User: How can a small binder cover a surface where exposed hydrophobic side chains sit among charged groups and open backbone? My target is the Bacteroidota tRNA threonylcarbamoyladenosine biosynthesis protein TsaE.

Target: MQIQEFHCPSLSELSETARQVLAYGKERTVWLFEGEMGAGKTTFIKALCGVLGVSQTVQSPTFALVNEYATQAGETVYHFDFYRIKSEIEALDLGVEEYFDSGAYCFVEWPSLIPNLWPPDALLVSIIPNPDDSRTIRVQS

Starting 74-residue minibinder: DESYLNRIVVVELRDKKTGELIEEAESNVPTERNVKLMARNMVEEAKEKGIEDVETYRGNKASKELIKVEGLNQ

Predicted starting complex, target first:
């Protein structure tokens, strides 16, 4: 297990921080985002999608469990939010295993709600608010 | 491009008696499984707020046609 931390001092540095995190984790396609409500998970996922060349509006799929985006290079990115999921059976019915096996990036919010479905090589990304309103991005591989 | 808009599903939560729009949500994953889960989640959020006499309808951004979403209690 390897741990790397990145410091994001403000929103103005979000794109650069996302670029650094993506370069670090690019060999892993399934990314599990942890952090309390309001920590900045969706905001950081938007920044990652921007670095990847997604031009579509990225937003949390709050009532849906998954949204799909395309990069300018034609690659697919999936964004999951399991906040409202009732059981892992619903994620299986959605076809989550096919998404995880697709080779596309899968950015997953609230991953603790489907703990038995992660691929073993998933990247864990924790977003930690600091007292000065900066963020520490902790990446565990 | 109209094909992009055809893939964006819209789900509406409406008052069953009046037909008044209560909530609207979108997704670009228009599978039946995803739409049913969206509708279920919208109904449950409404119940948490005390709003219970509701129905859900689906359509897409390119069309005005709405179809009732079934299967929430199955």
């Amino acid at each position: 297990m390897q741990i790397q931390e990145f410091h994001c001092p403000s929103l103005s540095e979000l794109s650069e921080t996302a670029r650094q995190v993506l370069a670090y984790g690019k060999e892993r396609t399934v990314w599990l985002f942890e952090g309390e409500m309001g920590a900045g998970k969706t905001t950081f996922i938007k920044a990652l999608c921007g670095v990847l060349g997604v031009s579509q509006t990225v937003q949390s799929p709050t009532f849906a469990l998954v949204n799909e985006y395309a990069t300018q290079a034609g690659e697919t990115v999936y964004h999951f939010d399991f906040y409202r999921i009732k059981s892992e059976i619903e994620a299986l019915d959605l076809g989550v295993e096919e998404y995880f096996d697709s080779g596309a990036y899968c950015f997953v919010e609230w991953p603790s709600l489907i703990p038995n479905l992660w691929p073993p090589d998933a990247l864990l990304v924790s977003i930690i608010p600091n007292p000065d309103d900066s963020r520490t991005i902790r990446v565990q591989s | 491009d109209e094909s992009y808009l055809n893939r964006i599903v819209v789900v509406e939560l409406r008052d069953k008696k009046t037909g008044e729009l209560i909530e609207e949500a979108e997704s670009n994953v228009p599978t039946e499984r995803n739409v049913k889960l969206m509708a279920r989640n919208m109904v449950e959020e409404a119940k948490e707020k005390g709003i219970e006499d509701v129905e859900t309808y689906r359509g897409n951004k390119a069309s005005k046609e709405l179809i009732k979403v079934e299967g929430l209690n199955q």

Advisor: It has to bury nonpolar surface while giving polar groups partners to replace water. Here the target presents F63, L65 and L94 alongside acidic E68, E90 and D93 and basic R84 and K86. All structures and outcomes that follow come from comparing computed models, not from measurements.

User: Is R33M worth synthesizing for tighter binding?

Advisor: Likely yes, as predicted binding improves. In the binder's second helix, methionine gives up arginine's hydrogen bond to the target's D93 backbone but still rests against D93 and L94. A nonpolar neighbor may suit that leucine better. This becomes the working design.

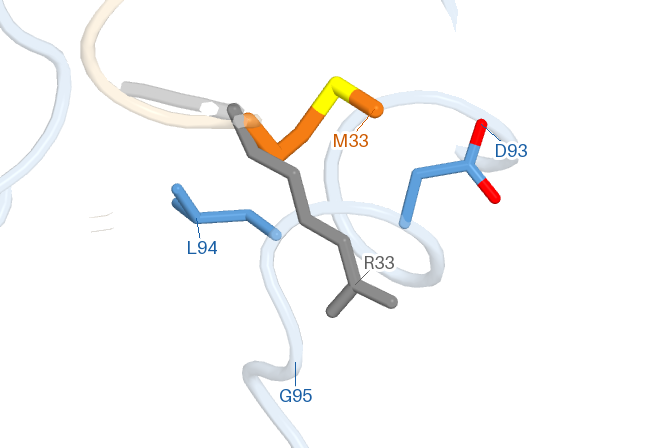
R33M near target D93, L94 and G95, with the old side chain gray, the new one orange and target residues blue. These views use one predicted model apiece and draw its polar contacts as dashes; only those that persist from model to model count as bonds in the text.

User: How does R40L stack up against the working design?

Advisor: Behind it, by prediction. Arginine on the same helix lies against target K86 and forms a salt bridge with E90, whereas leucine only grazes E90. Losing the charge pair probably hurts, and R40 stays.

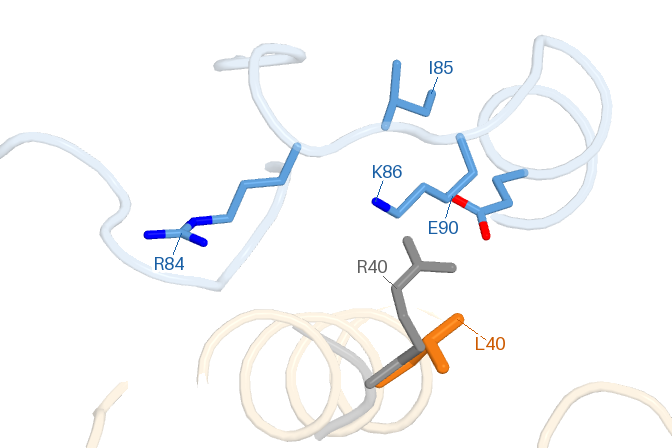
R40L near target K86 and E90.

User: Verdict on A25Q+M42F?

Advisor: Predicted to be highly detrimental. Binder A25, on the second strand, and M42, on the second helix, both touch target F63, but the mutant cannot be placed reliably. Larger residues may crowd that ring, though neither mutation can be blamed alone.

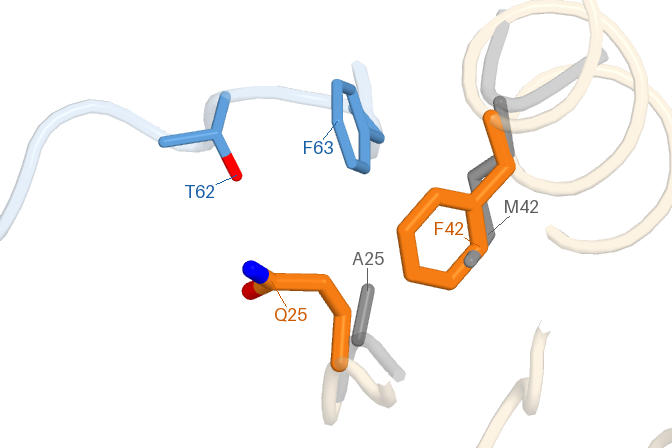
A25Q+M42F near target T62 and F63.

User: Does V29R+L37V outperform the working design?

Advisor: Yes, in the models, and both mutations carry forward. In a binder loop, R29 keeps valine's contacts with target strand residues V66, N67 and E68, adding a salt bridge to E68 and a hydrogen bond to Y99. On the helix, V37 holds target L65 but lets go of E90, which binder M33 now reaches. Binder N34 also gains a hydrogen bond to the target's V66 backbone. The new polar links plausibly help, but the mutations' shares are unresolved.

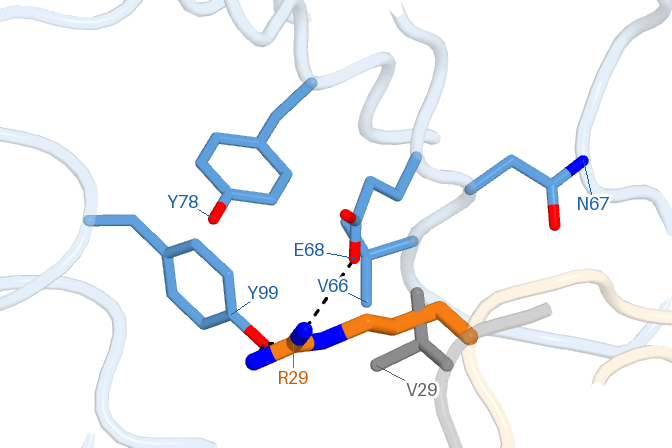
V29R near target V66, N67, E68 and Y99.

User: Does E23I+E44D retain, exceed or fall short of the working design's binding?

Advisor: It is predicted to exceed it, and becomes the working design. On the binder's second strand, isoleucine settles against target F63, which glutamate only brushed. On the helix, either acid at 44 pairs with target K86. Better covering of the ring is a reasonable explanation, though neither change is isolated.

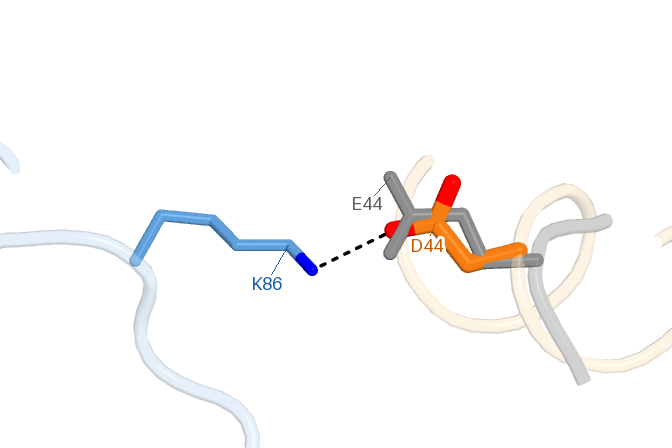
E44D near target K86.

User: Does M42I make the binder stick better?

Advisor: No, computed binding is worse, so M42 stays. Both residues touch target F63, but binder N34 loses its packing against target V66 and L94, even as binder S27 gains a hydrogen bond to target N67. Isoleucine branches close to the backbone and may shift how the helix sits.

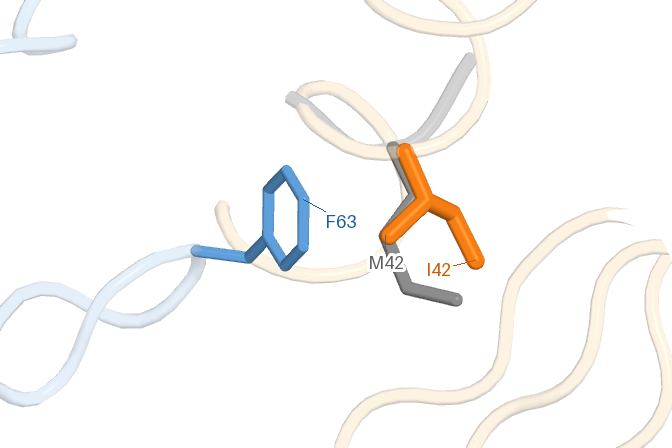
M42I near target F63.

User: Would N28H+N41Q be worth making?

Advisor: No, it is expected to bind far worse. Binder N28, in the loop, and N41, on the helix, hydrogen-bond to the target backbone at E68 and F63, respectively. Their replacements bond to target N67 and E90 instead, which appears to be a poor trade.

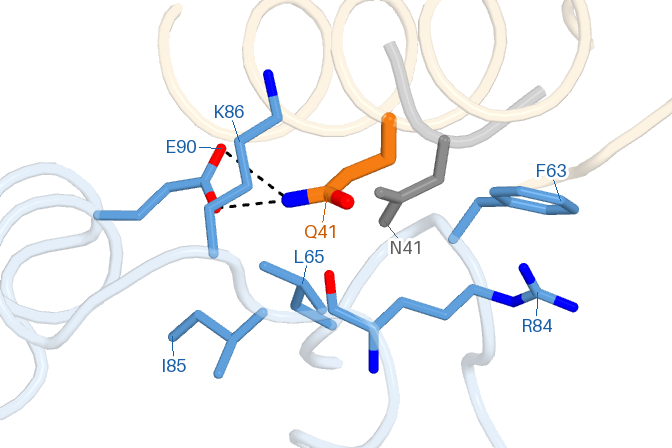
N41Q near target F63, R84 and E90.

User: Where does T31V+E45P stand against the working design?

Advisor: Far behind in the predictions. Binder loop residue 31 loses its faint touch on target L94 and Y99. Proline at 45 still meets target F63 but forfeits the salt bridge to R84. Lacking an amide hydrogen, it may also disturb the helix.

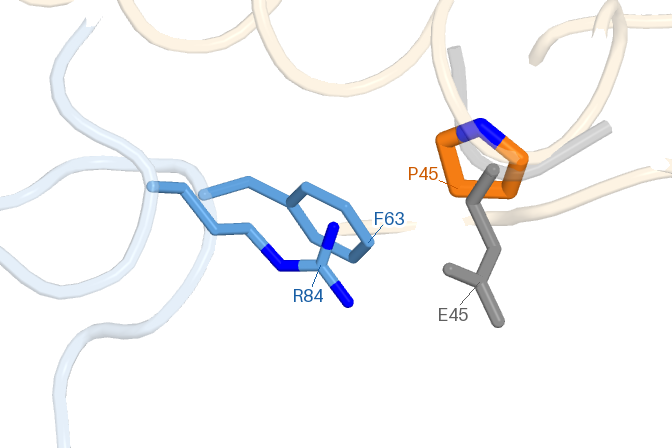
E45P near target F63 and R84.

User: Your verdict on N34Q+D44W?

Advisor: Strongly detrimental as modelled. Binder N34 hydrogen-bonds to the target backbone at L65 and V66, and binder D44 pairs with target K86. The mutant has no dependable bound arrangement, so disruption of those links is only an inference.

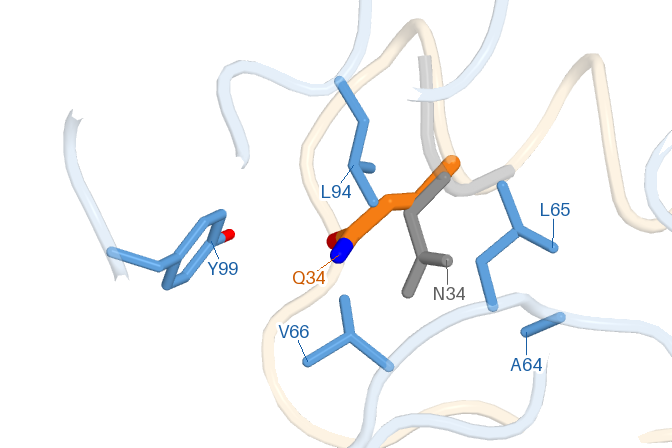
N34Q laid onto the earlier design's pose, near target L65, V66 and L94.

User: Does M33R+D44W beat the working design?

Advisor: No, it is predicted to underperform badly, and its placement is too uncertain to read contacts from. It reverses the favorable methionine substitution beside target E90, D93 and L94, and removes the acid facing target K86. Either could contribute.

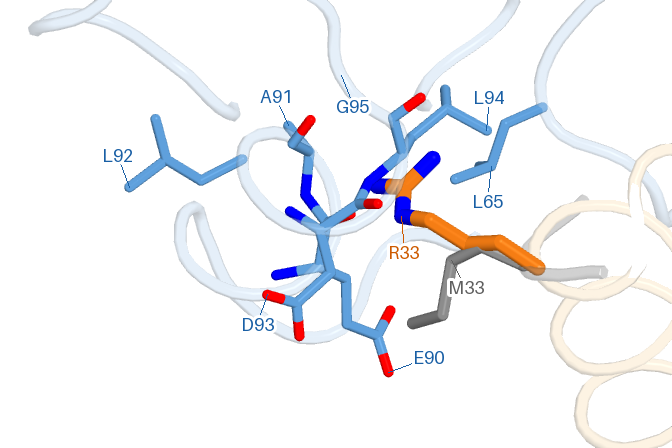
M33R laid onto the earlier design's pose, near target E90, D93 and L94.

User: Does Y4R+V37H match, exceed or fall short of the working design?

Advisor: Its computed binding falls short. In the binder's first helix, position 4 loses a glancing contact with target Q56. H37 keeps target L65 and reaches E90, while binder M33 loses that glutamate. Histidine may be too bulky or polar here, but these small contact changes do not settle the cause.

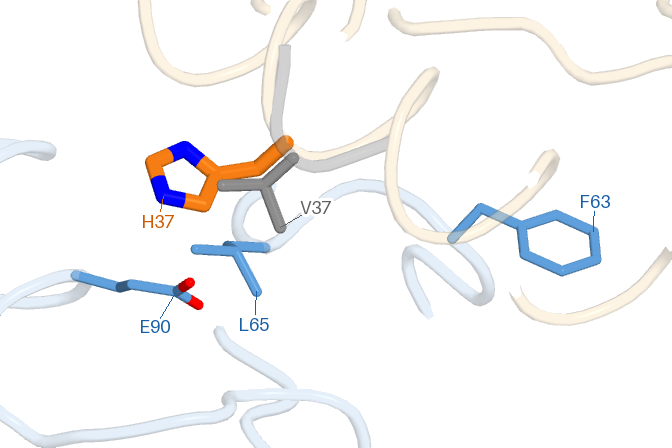
V37H near target F63, L65 and E90.

User: Does N28Y+V37M improve the binder's grip?

Advisor: No, predicted binding is much weaker. Y28 touches target E68 without asparagine's backbone hydrogen bond. M37 extends beyond target L65 to E90, D93 and L94, but binder R29 loses target V66 and Y99. The extra helix contact apparently cannot offset a loosened loop.

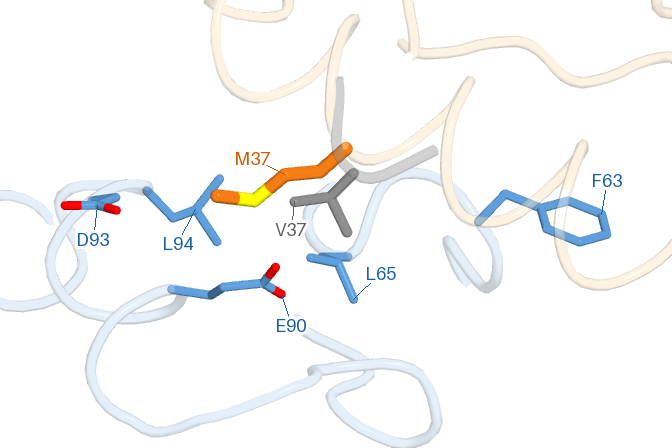
V37M near target L65, E90, D93 and L94.

User: Is M38L worth synthesizing to gain affinity?

Advisor: Probably not, since predicted binding looks unchanged. Leucine on the helix covers target F63 and A64 as methionine does, suggesting that either similarly sized hydrophobic residue serves. The working design keeps M38.

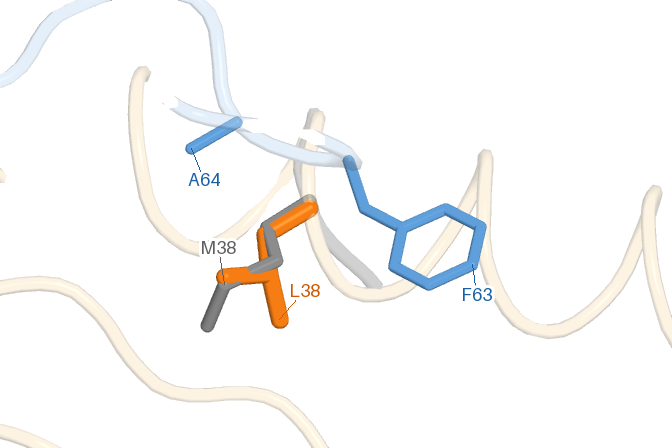
M38L near target F63 and A64.

User: How does D44R compare?

Advisor: It is modelled far behind. Arginine gains a salt bridge to target E90 and a hydrogen bond to the R84 backbone, but the charge pair with target K86 disappears. Binder M33 also loses target E90, and binder R40 no longer touches K86. An acid seems the better fit beside that lysine, despite arginine's new bonds.

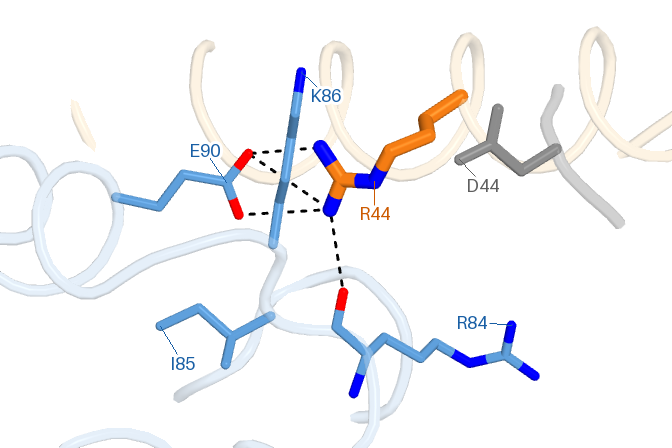
D44R near target R84, K86 and E90.

User: Verdict on N34Q+M38A?

Advisor: Very detrimental, by prediction. The longer Q34 bonds to target Y99 instead of the L65 and V66 backbone. A38 still touches target F63 and A64, with less side chain to offer, and binder R29 loses packing against target V66 and E68. Lost backbone bonds and reduced burial may both matter.

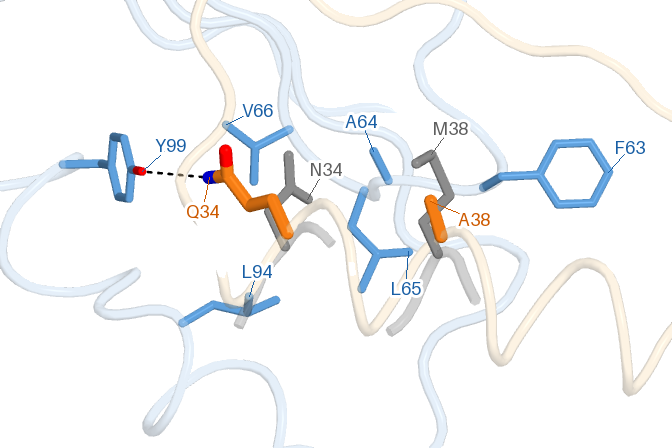
N34Q+M38A near target F63, A64, L65, V66 and Y99.

User: Does N28K+M33E outperform the working design?

Advisor: No, it is expected to do far worse, with no trustworthy bound structure. Lysine replaces the amide that bonds to the target's E68 backbone, and glutamate puts negative charge where methionine meets target E90, D93 and L94. Repulsion there is plausible but unconfirmed.

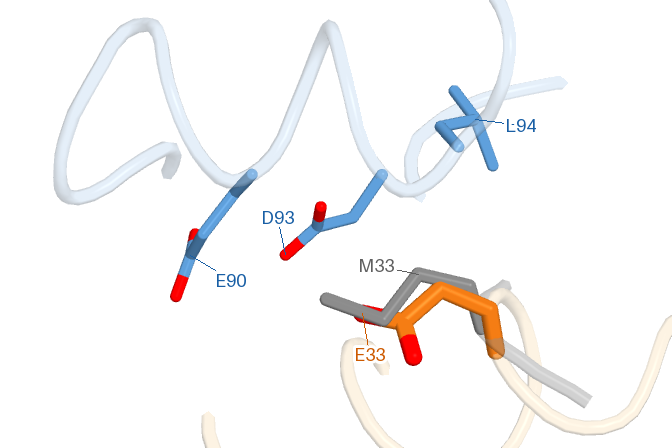
M33E laid onto the earlier design's pose, near target E90, D93 and L94.

User: Which design comes out best overall?

Advisor: E23I+V29R+R33M+L37V+E44D, which has a confidently modelled interface and is predicted to bind far better than the start.

Its sequence: DESYLNRIVVVELRDKKTGELIIEAESNRPTEMNVKVMARNMVDEAKEKGIEDVETYRGNKASKELIKVEGLNQ

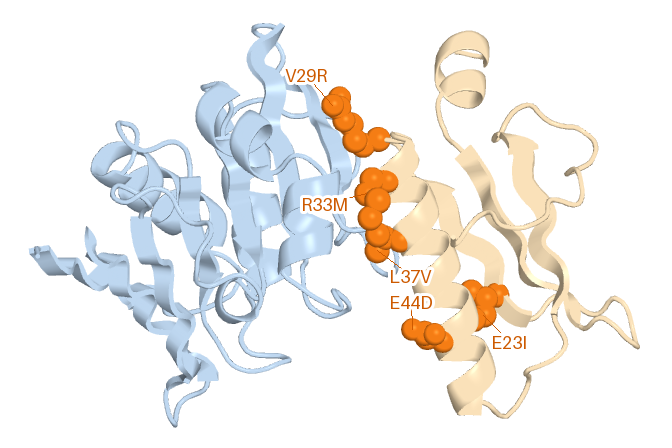
The final complex, with the target pale blue, the binder pale orange and side chains that differ from the start as orange spheres.

User: What does this target want from a binder?

Advisor: The predictions favor hydrophobic cover for target F63 from binder I23, M42 and either methionine or leucine at 38, with binder V37 against target L65 and binder M33 against target L94. They favor short amides, binder N28, N34 and N41, for bonding to the target backbone. Around these sit complementary charges: binder R29, R40, D44 and E45 pair with target E68, E90, K86 and R84, respectively.

Single mutations argue against leucine at binder position 40, isoleucine at 42 and arginine at 44. Paired mutations suggest, less certainly, avoiding replacement of those asparagines, added bulk at 25, 37, 42 or 44, an acid at 33 and proline at 45. New contacts tend not to pay in these models when they displace backbone hydrogen bonds or matched charges.